Engineer: The target is the archaellum operon transcriptional activator EarA family protein from Methanocella conradii: MKKKDKNLGREDGNDEELLLSLQSEERRKVYIYLRLIFPAWATISEIAREIKSDYRNVLGALKGDGKRYSKKLALINVDLVEYKKGMLGRYKIYLYRAKRKG

The starting antibody Fv, with heavy (HC) and light (LC) chains each numbered sequentially, is: VH: QVQLQQSDAELVKPGASVKISCKASGYTFPNSVIHWVKQKPEQGLEWIGYIALEDGYTKYNEKFKGKATLTADKSSSTAYMQLNSLTSEDSAVYFCKMESYDYWGQGTTLTVSS VL: DIVMTQSQKFMSTSLGNRVSVTCKASQNVKNDLAWFQQKPGQSPKTLIYSASNRASGVPDRFTGSGSGTDFTLTINNVQSEDLAEYFCQQFYSSHDTFGGGTKLEIK

Modelled complex:
Amino acid sequence: MKKKDKNLGREDGNDEELLLSLQSEERRKVYIYLRLIFPAWATISEIAREIKSDYRNVLGALKGDGKRYSKKLALINVDLVEYKKGMLGRYKIYLYRAKRKG
Amino acid sequence: QVQLQQSDAELVKPGASVKISCKASGYTFPNSVIHWVKQKPEQGLEWIGYIALEDGYTKYNEKFKGKATLTADKSSSTAYMQLNSLTSEDSAVYFCKMESYDYWGQGTTLTVSS
Amino acid sequence: DIVMTQSQKFMSTSLGNRVSVTCKASQNVKNDLAWFQQKPGQSPKTLIYSASNRASGVPDRFTGSGSGTDFTLTINNVQSEDLAEYFCQQFYSSHDTFGGGTKLEIK
């Protein structure tokens, strides 16, 4: 892949980061699933089960993990996915949903 | 900086259970995945499993299903591993490890003696 | 699952020399490999993550290389404090596995 020029317009620069984010197979699988179920919210465990992936890979795709999954390119940080606080039994957890362009 | 502090060494009898703790500090507990690793001198390192502290999700090495139970207490930022039905094969040093690279606990030595 | 093989259990070298510790995966793990150093009586310490990235505070004389199935940890200018055991670990699959370890001795 050719290095992206940082002087591209902000809209073009955002598109470049979105494309780079989705070069990860894991981030693609997570994002596609969340778009499929929109407007529903999902936990990491639900996403992992549905896309047949490991919990920590889904976590890395959504938020980054400092080794396999860049924090900068994480789905939340490129604004493809949003989150909110919810409850699972007695646990405070985060729920995740794809963002629509808006 | 993250630090992982494990509970003290244990000397136990065969058939007993033990619960080893791993307290995290300097990091927000909900964002952590804590791994557990067994080390015996002749057999190297074995991965036992992990617990995702955000929602309590666990994943186990098949070899350790039924032997190990991973839990966590979010209010104290502490992960736990319980080992059941102990035998001499369970004598080892057990480490907790944060998903991040530089964050290993100091190890907990378990001795199961006759 | 994925077997990690370190074919050399023991290696011996002299101060200032260069050594290479090898690790072979039974299947493609891309770059999802880490190297650890463990000194006697201590917990493991991460040297290299993602095959070639040095962890914070690790001297430049430690380098990781390789991808896929064949990986190498190279220690240049071996120092006395490098007396340790070195392990590789894959984190590509949902079941982490470790190499058997390579003990480095310094003559």

Analyst: All structures and binding effects here are computed, not measured.

Engineer: What does LC Phe91→Glu do?

Analyst: The phenylalanine lies against target Lys67 and Arg68, and its backbone hydrogen-bonds to Arg68. Predicted affinity is essentially unchanged, so it stays. Glutamate forms salt bridges with both residues, but LC Asp32 loses its bridge to Arg68, so the gains and losses may cancel.

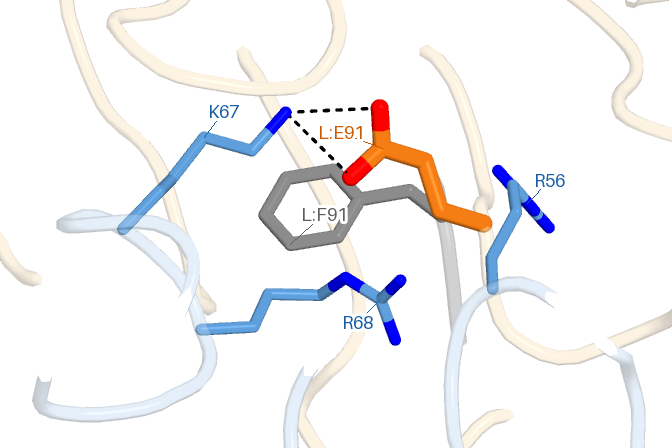
LC Phe91→Glu beside target Arg56, Lys67 and Arg68, with the old side chain gray, the new one orange and the target blue. Dashes in these pictures mark polar contacts in a single prediction; the text goes by what most predictions agree on, which may be fewer bonds.

Engineer: And HC Ala52→Ser/Glu54→Gln/Asp55→Asn/Tyr101→Asn?

Analyst: HC Ala52 and Asp55 touch target Tyr55, with Asp55 hydrogen-bonding to it and Ser45. HC Glu54 engages target Lys63, Tyr94 and Tyr96, while HC Tyr101 meets Gly66 and Lys67. The variant underperforms badly in silico, with no reliable binding mode. Losing negative charge near a lysine-rich surface may contribute, but no single mutation can be blamed.

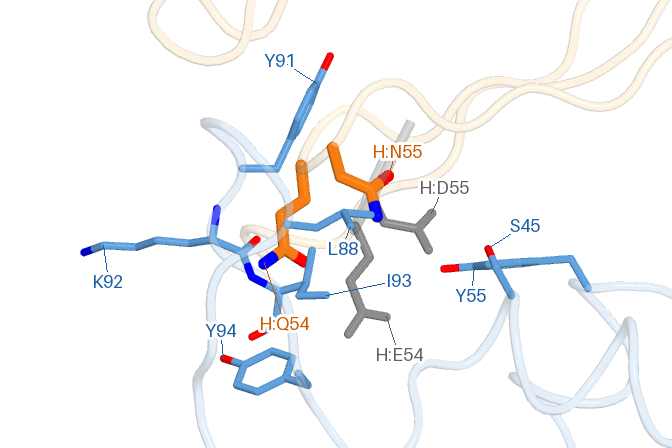
HC Glu54→Gln/Asp55→Asn overlaid on the earlier pose, near target Ser45, Tyr55 and Tyr94.

Engineer: What about HC Asp55→Pro with LC Tyr49→Ser/Ser93→Lys/Ser94→Arg?

Analyst: Besides HC Asp55's hydrogen bonds, this involves LC Tyr49 against target Lys67, LC Ser93's backbone bond to Arg56, and LC Ser94 against Asp54. Predicted affinity decreases sharply, and the placement becomes uncertain. Proline cannot reproduce aspartate's bonds, and the added positive charges may repel target Arg56, though these effects cannot be separated.

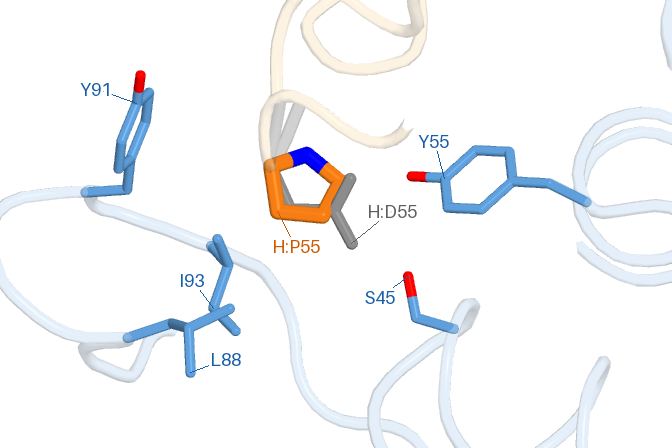
HC Asp55→Pro overlaid on the earlier pose, near target Ser45 and Tyr55.

Engineer: How does HC Glu99→Asp fare?

Analyst: This CDR-H3 glutamate forms salt bridges with target Arg56 and Lys67, close to the like-charged Asp65. Aspartate outperforms it in silico and becomes part of the best design so far. It keeps those interactions and also nestles against Arg56, suggesting that the shorter acid fits more snugly.

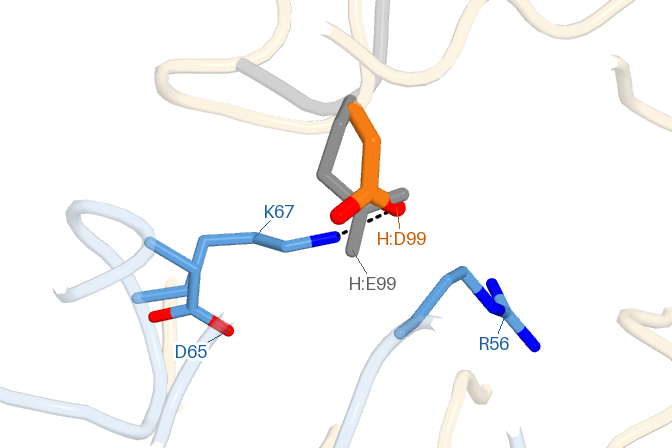
HC Glu99→Asp among target Arg56, Asp65 and Lys67.

Engineer: What happens with HC Thr28→Tyr?

Analyst: The threonine, in CDR-H1, has no consistent contact with the target. Predicted affinity holds level, and the mutation is not kept. Tyrosine finds no partner either, so the position seems too remote to help.

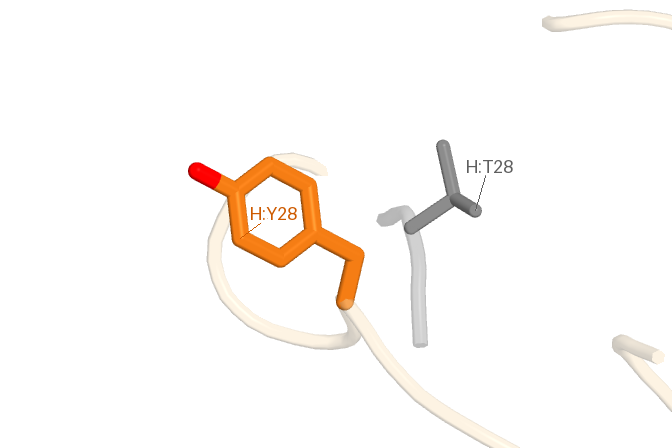
HC Thr28→Tyr with the old binder overlaid on the new pose and no target residue close enough to draw.

Engineer: And HC Tyr57→Glu?

Analyst: This CDR-H2 ring rests against target Tyr55. The replacement falls far behind in silico, leaving no dependable pose. A charged carboxylate is probably a poor substitute for an aromatic surface here.

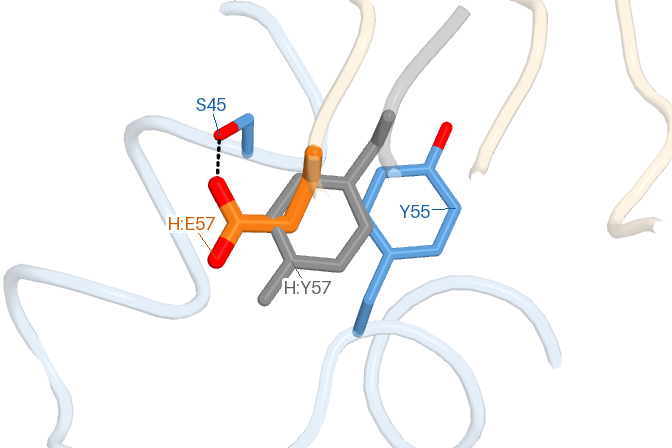
HC Tyr57→Glu near target Ser45 and Tyr55.

Engineer: What does HC Asp99→Leu change?

Analyst: It removes the acid that pairs with target Arg56 and Lys67. Predicted affinity drops steeply, and no convincing complex emerges. Leucine is similar in size but uncharged, so the salt bridges that both aspartate and glutamate provide appear essential.

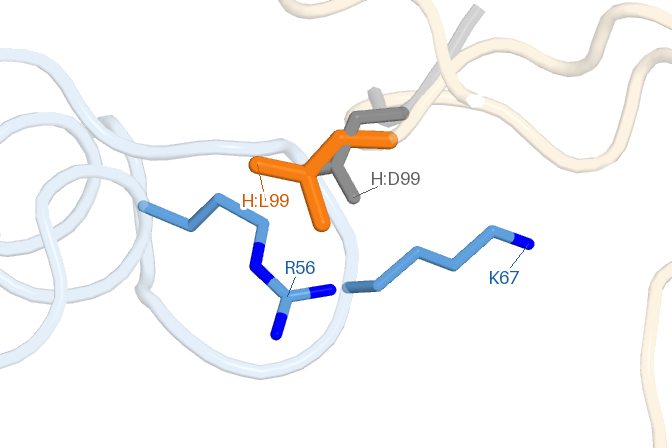
HC Asp99→Leu beside target Arg56 and Lys67.

Engineer: How about HC Ala52→Phe?

Analyst: The alanine's methyl group sits against target Tyr55. Phenylalanine underperforms by a wide margin in silico, without a trustworthy pose. There is probably too little room for a ring.

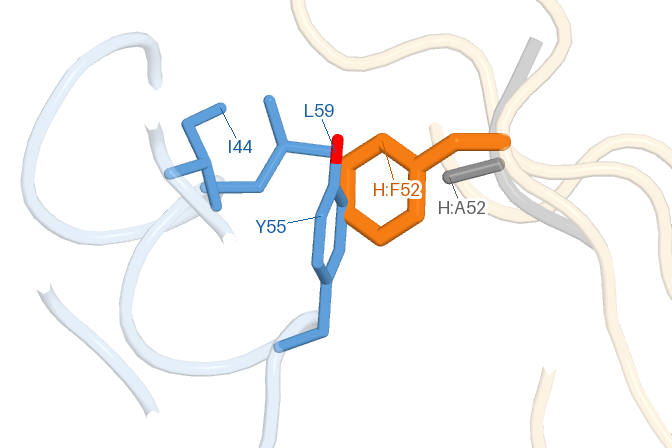
HC Ala52→Phe overlaid on the earlier pose, near target Ile44, Tyr55 and Leu59.

Engineer: And HC Tyr101→Leu?

Analyst: In the best design so far, this tyrosine only grazes target Lys67. The variant performs comparably in silico and is not adopted. Leucine makes no lasting contact, suggesting that the ring contributes little at this stage.

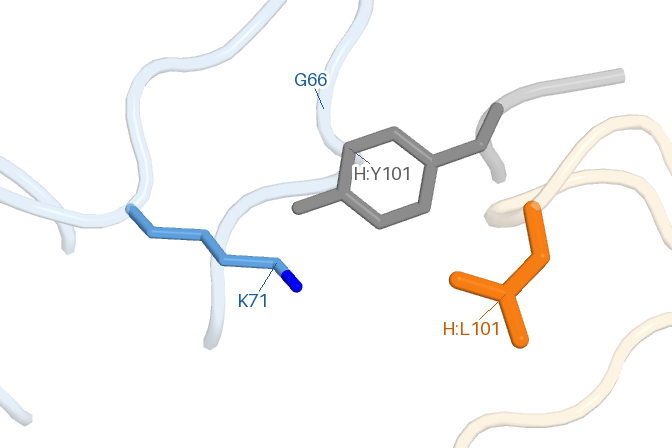
HC Tyr101→Leu near target Gly66 and Lys71.

Engineer: What comes of HC Glu54→Val?

Analyst: The glutamate has a salt bridge to target Lys63, a hydrogen bond to Tyr96 and contact with Tyr94. Predicted affinity decreases. Valine keeps only the Tyr94 contact, and the pose shifts, breaking hydrogen bonds from HC Asp55 to target Ser45 and from HC Lys74 to the Lys92 backbone. The acid seems to help position its neighbors.

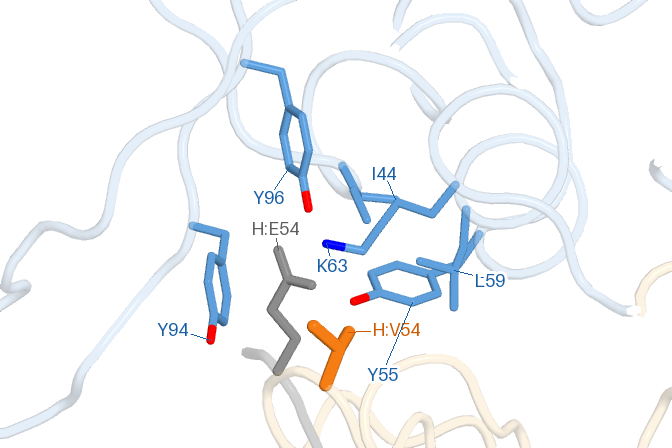
HC Glu54→Val near target Lys63, Tyr94 and Tyr96.

Engineer: What about HC Asn31→Ile/Asp55→Asn/Tyr57→Val with LC Phe91→Leu?

Analyst: HC Asn31 brushes target Leu59 and Lys63, HC Asp55 and Tyr57 hold Tyr55, and LC Phe91 covers Lys67 and Arg68. Together the mutations underperform heavily in silico, and the binding mode is unresolved. Disturbing the grip on target Tyr55 is a plausible cause, though none is isolated.

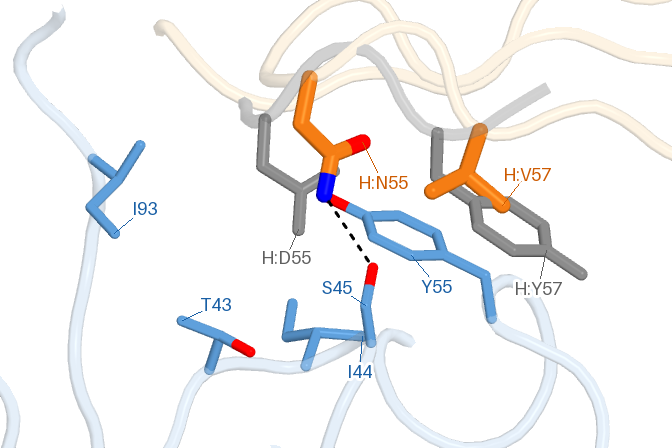
HC Asp55→Asn/Tyr57→Val near target Ser45 and Tyr55.

Engineer: And HC Asp55→Glu?

Analyst: The aspartate hydrogen-bonds to target Ser45 and Tyr55. Predicted affinity increases, and the mutation is carried forward. Glutamate keeps those bonds and reaches the backbone of target Ile44 and Ser45, so its extra length probably lets it anchor at the start of that helix. Meanwhile, HC Glu54 trades its bonds to target Lys63 and Tyr96 for contacts with Ile93 and the Tyr94 backbone.

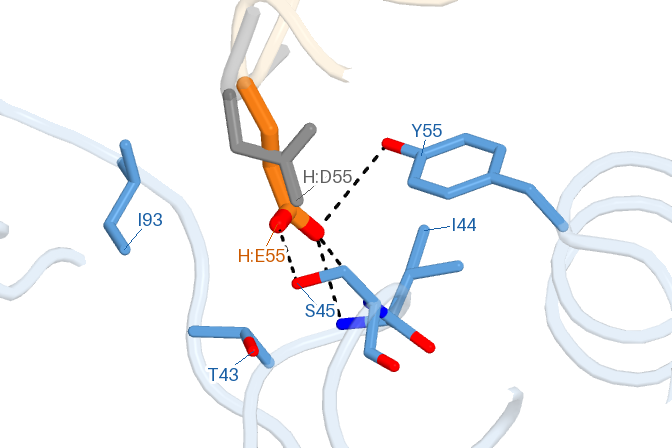
HC Asp55→Glu beside target Ile44, Ser45 and Tyr55.

Engineer: What does HC Glu55→Tyr do?

Analyst: It replaces the carboxylate bonded to target Ile44, Ser45 and Tyr55. The result is a large decrease in predicted affinity, with no well-defined pose. A bulky, neutral ring presumably cannot reproduce that hydrogen-bond network.

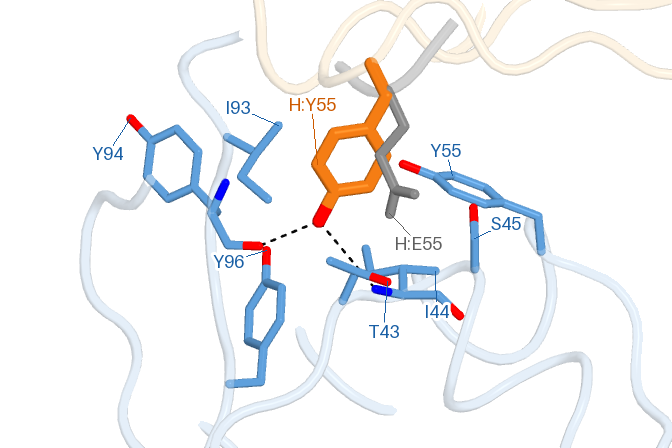
HC Glu55→Tyr near target Ile44, Ser45 and Tyr55.

Engineer: How does HC Asn31→Asp/Asp102→Phe with LC Asp32→Asn/Phe91→Tyr fare?

Analyst: HC Asn31 now hydrogen-bonds to target Lys63, and HC Asp102 has no regular partner. LC Asp32 and Phe91 both touch target Arg68, the former through a salt bridge. The variant outperforms the best design so far in silico and replaces it. HC Asp31 forms a salt bridge with target Lys63 and touches Leu59 and Tyr94. HC Phe102 and LC Tyr91 lie against target Lys67, while LC Asn32 touches Arg68 without the bridge. Both the new charge pair and the rings along lysine's hydrocarbon stem may help, but the credit belongs to the set.

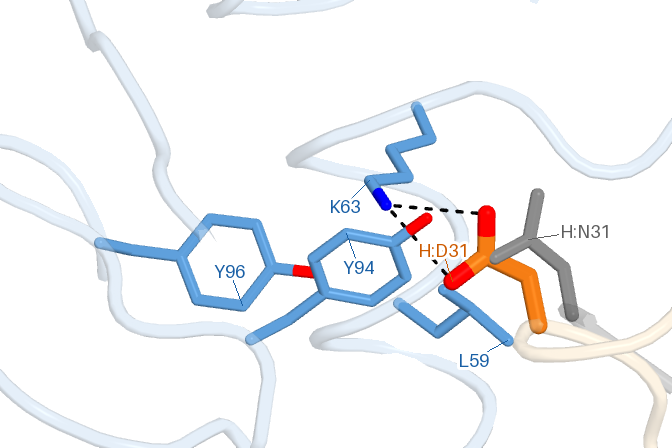
HC Asn31→Asp near target Leu59, Lys63 and Tyr94.

Engineer: And HC Ser100→Gln?

Analyst: This CDR-H3 serine sits against target Asp65. Glutamine increases predicted affinity and is kept. It touches the same residue, so the contacts do not explain the gain.

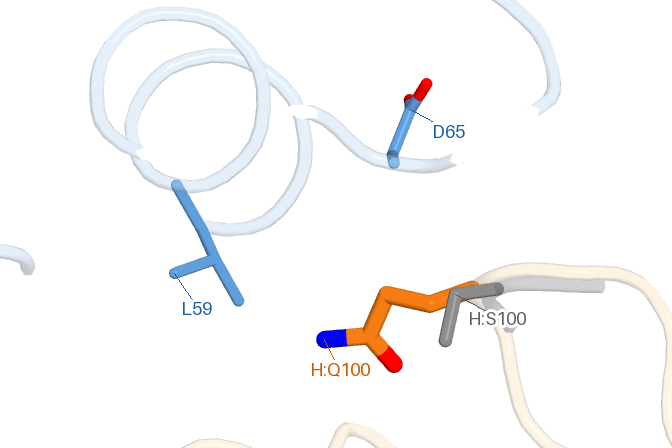
HC Ser100→Gln near target Leu59 and Asp65.

Engineer: What about HC Asp31→Tyr/Glu54→Ser with LC Asn32→Gln/Ser93→Glu?

Analyst: HC Asp31 pairs with target Lys63, and HC Glu54 now pairs with Lys85 while touching Ile93 and Tyr94. LC Asn32 meets target Arg68, and LC Ser93's backbone bonds to Arg56. This combination strongly underperforms in silico. The LC contacts persist, HC Tyr31 touches target Lys63 and Tyr94, and HC Ser54 bonds to Tyr55. Both HC salt bridges vanish, however, which is a likely but unisolated cause.

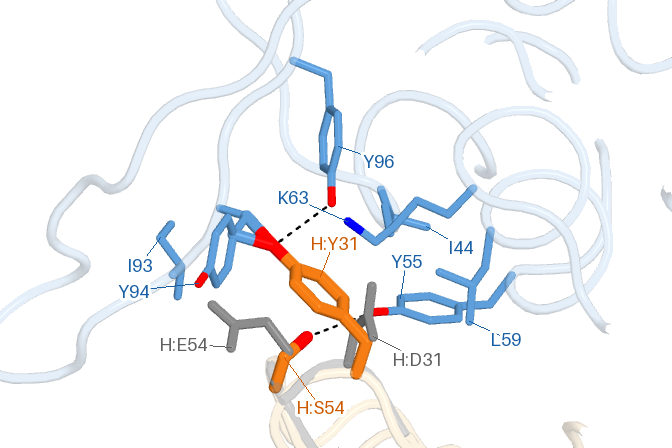
HC Asp31→Tyr/Glu54→Ser near target Tyr55, Lys63 and Tyr94.

Engineer: What happens with HC Ala52→Asn?

Analyst: The alanine still rests on target Tyr55. Predicted affinity decreases greatly. Asparagine adds a hydrogen bond to that tyrosine, but HC Tyr50 no longer packs against target Asp54. As with phenylalanine, crowding may be the problem, and a new bond does not offset it.

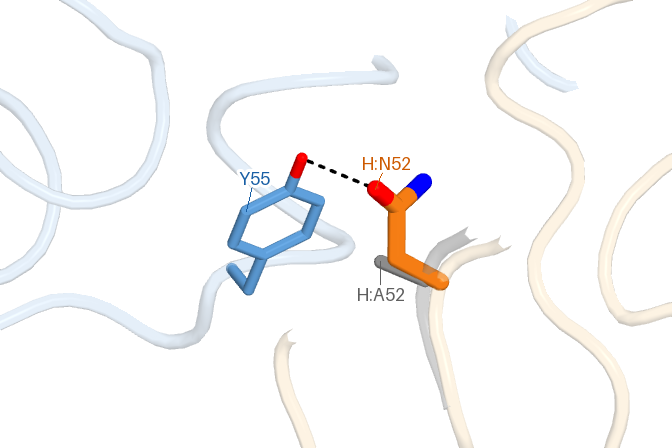
HC Ala52→Asn beside target Tyr55.

Engineer: And HC Tyr50→Val?

Analyst: This CDR-H2 tyrosine hydrogen-bonds to target Asp54 and lies against it and Arg56. Valine underperforms severely in silico, with no credible pose. It lacks both the hydroxyl and the reach, and probably leaves a gap.

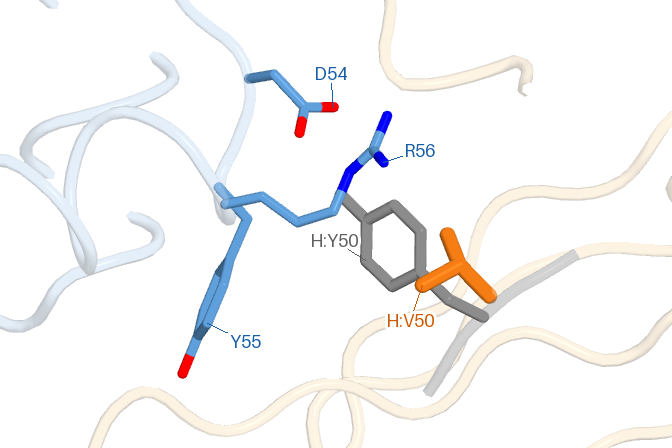
HC Tyr50→Val overlaid on the earlier pose, near target Asp54, Tyr55 and Arg56.

Engineer: Which design is best overall?

Analyst: It carries HC Asn31→Asp/Asp55→Glu/Glu99→Asp/Ser100→Gln/Asp102→Phe and LC Asp32→Asn/Phe91→Tyr. It far outperforms the start in silico, with a confidently predicted interface. Its sequence is: VH: QVQLQQSDAELVKPGASVKISCKASGYTFPDSVIHWVKQKPEQGLEWIGYIALEEGYTKYNEKFKGKATLTADKSSSTAYMQLNSLTSEDSAVYFCKMDQYFYWGQGTTLTVSS VL: DIVMTQSQKFMSTSLGNRVSVTCKASQNVKNNLAWFQQKPGQSPKTLIYSASNRASGVPDRFTGSGSGTDFTLTINNVQSEDLAEYFCQQYYSSHDTFGGGTKLEIK

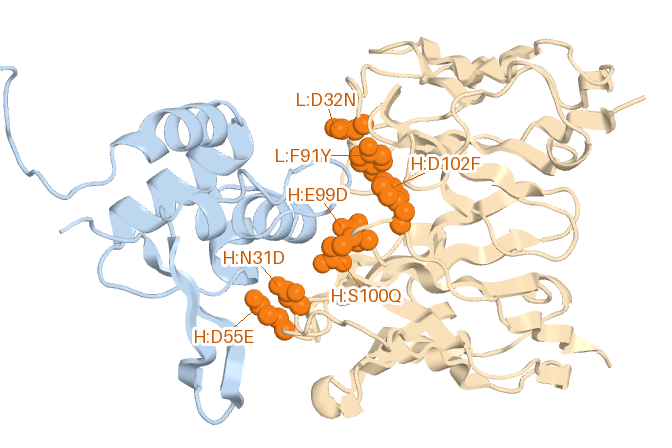
The final complex, with the target pale blue, the binder pale orange and side chains that differ from the start as orange spheres.

Engineer: What does this target want from a binder?

Analyst: The predictions favor well-placed acids of the right length: aspartate at HC 99 for target Arg56 and Lys67, glutamate at HC 55 for the Ile44 and Ser45 backbone, and glutamate at HC 54 near Lys85 and Tyr94. Around target Asp54, Tyr55 and Arg56, they favor tyrosines at HC 50 and 57, with a small alanine at HC 52. Glutamine suits HC 100, beside target Asp65. Aspartate at HC 31 for target Lys63, and rings at HC 102 and LC 91 for Lys67, are supported only as a group, together with LC Asn32.

The predictions argue against neutralizing the key HC acids, enlarging HC Ala52, or removing the CDR-H2 tyrosine rings. A new salt bridge or hydrogen bond is not expected to help if it displaces an interaction that already fits.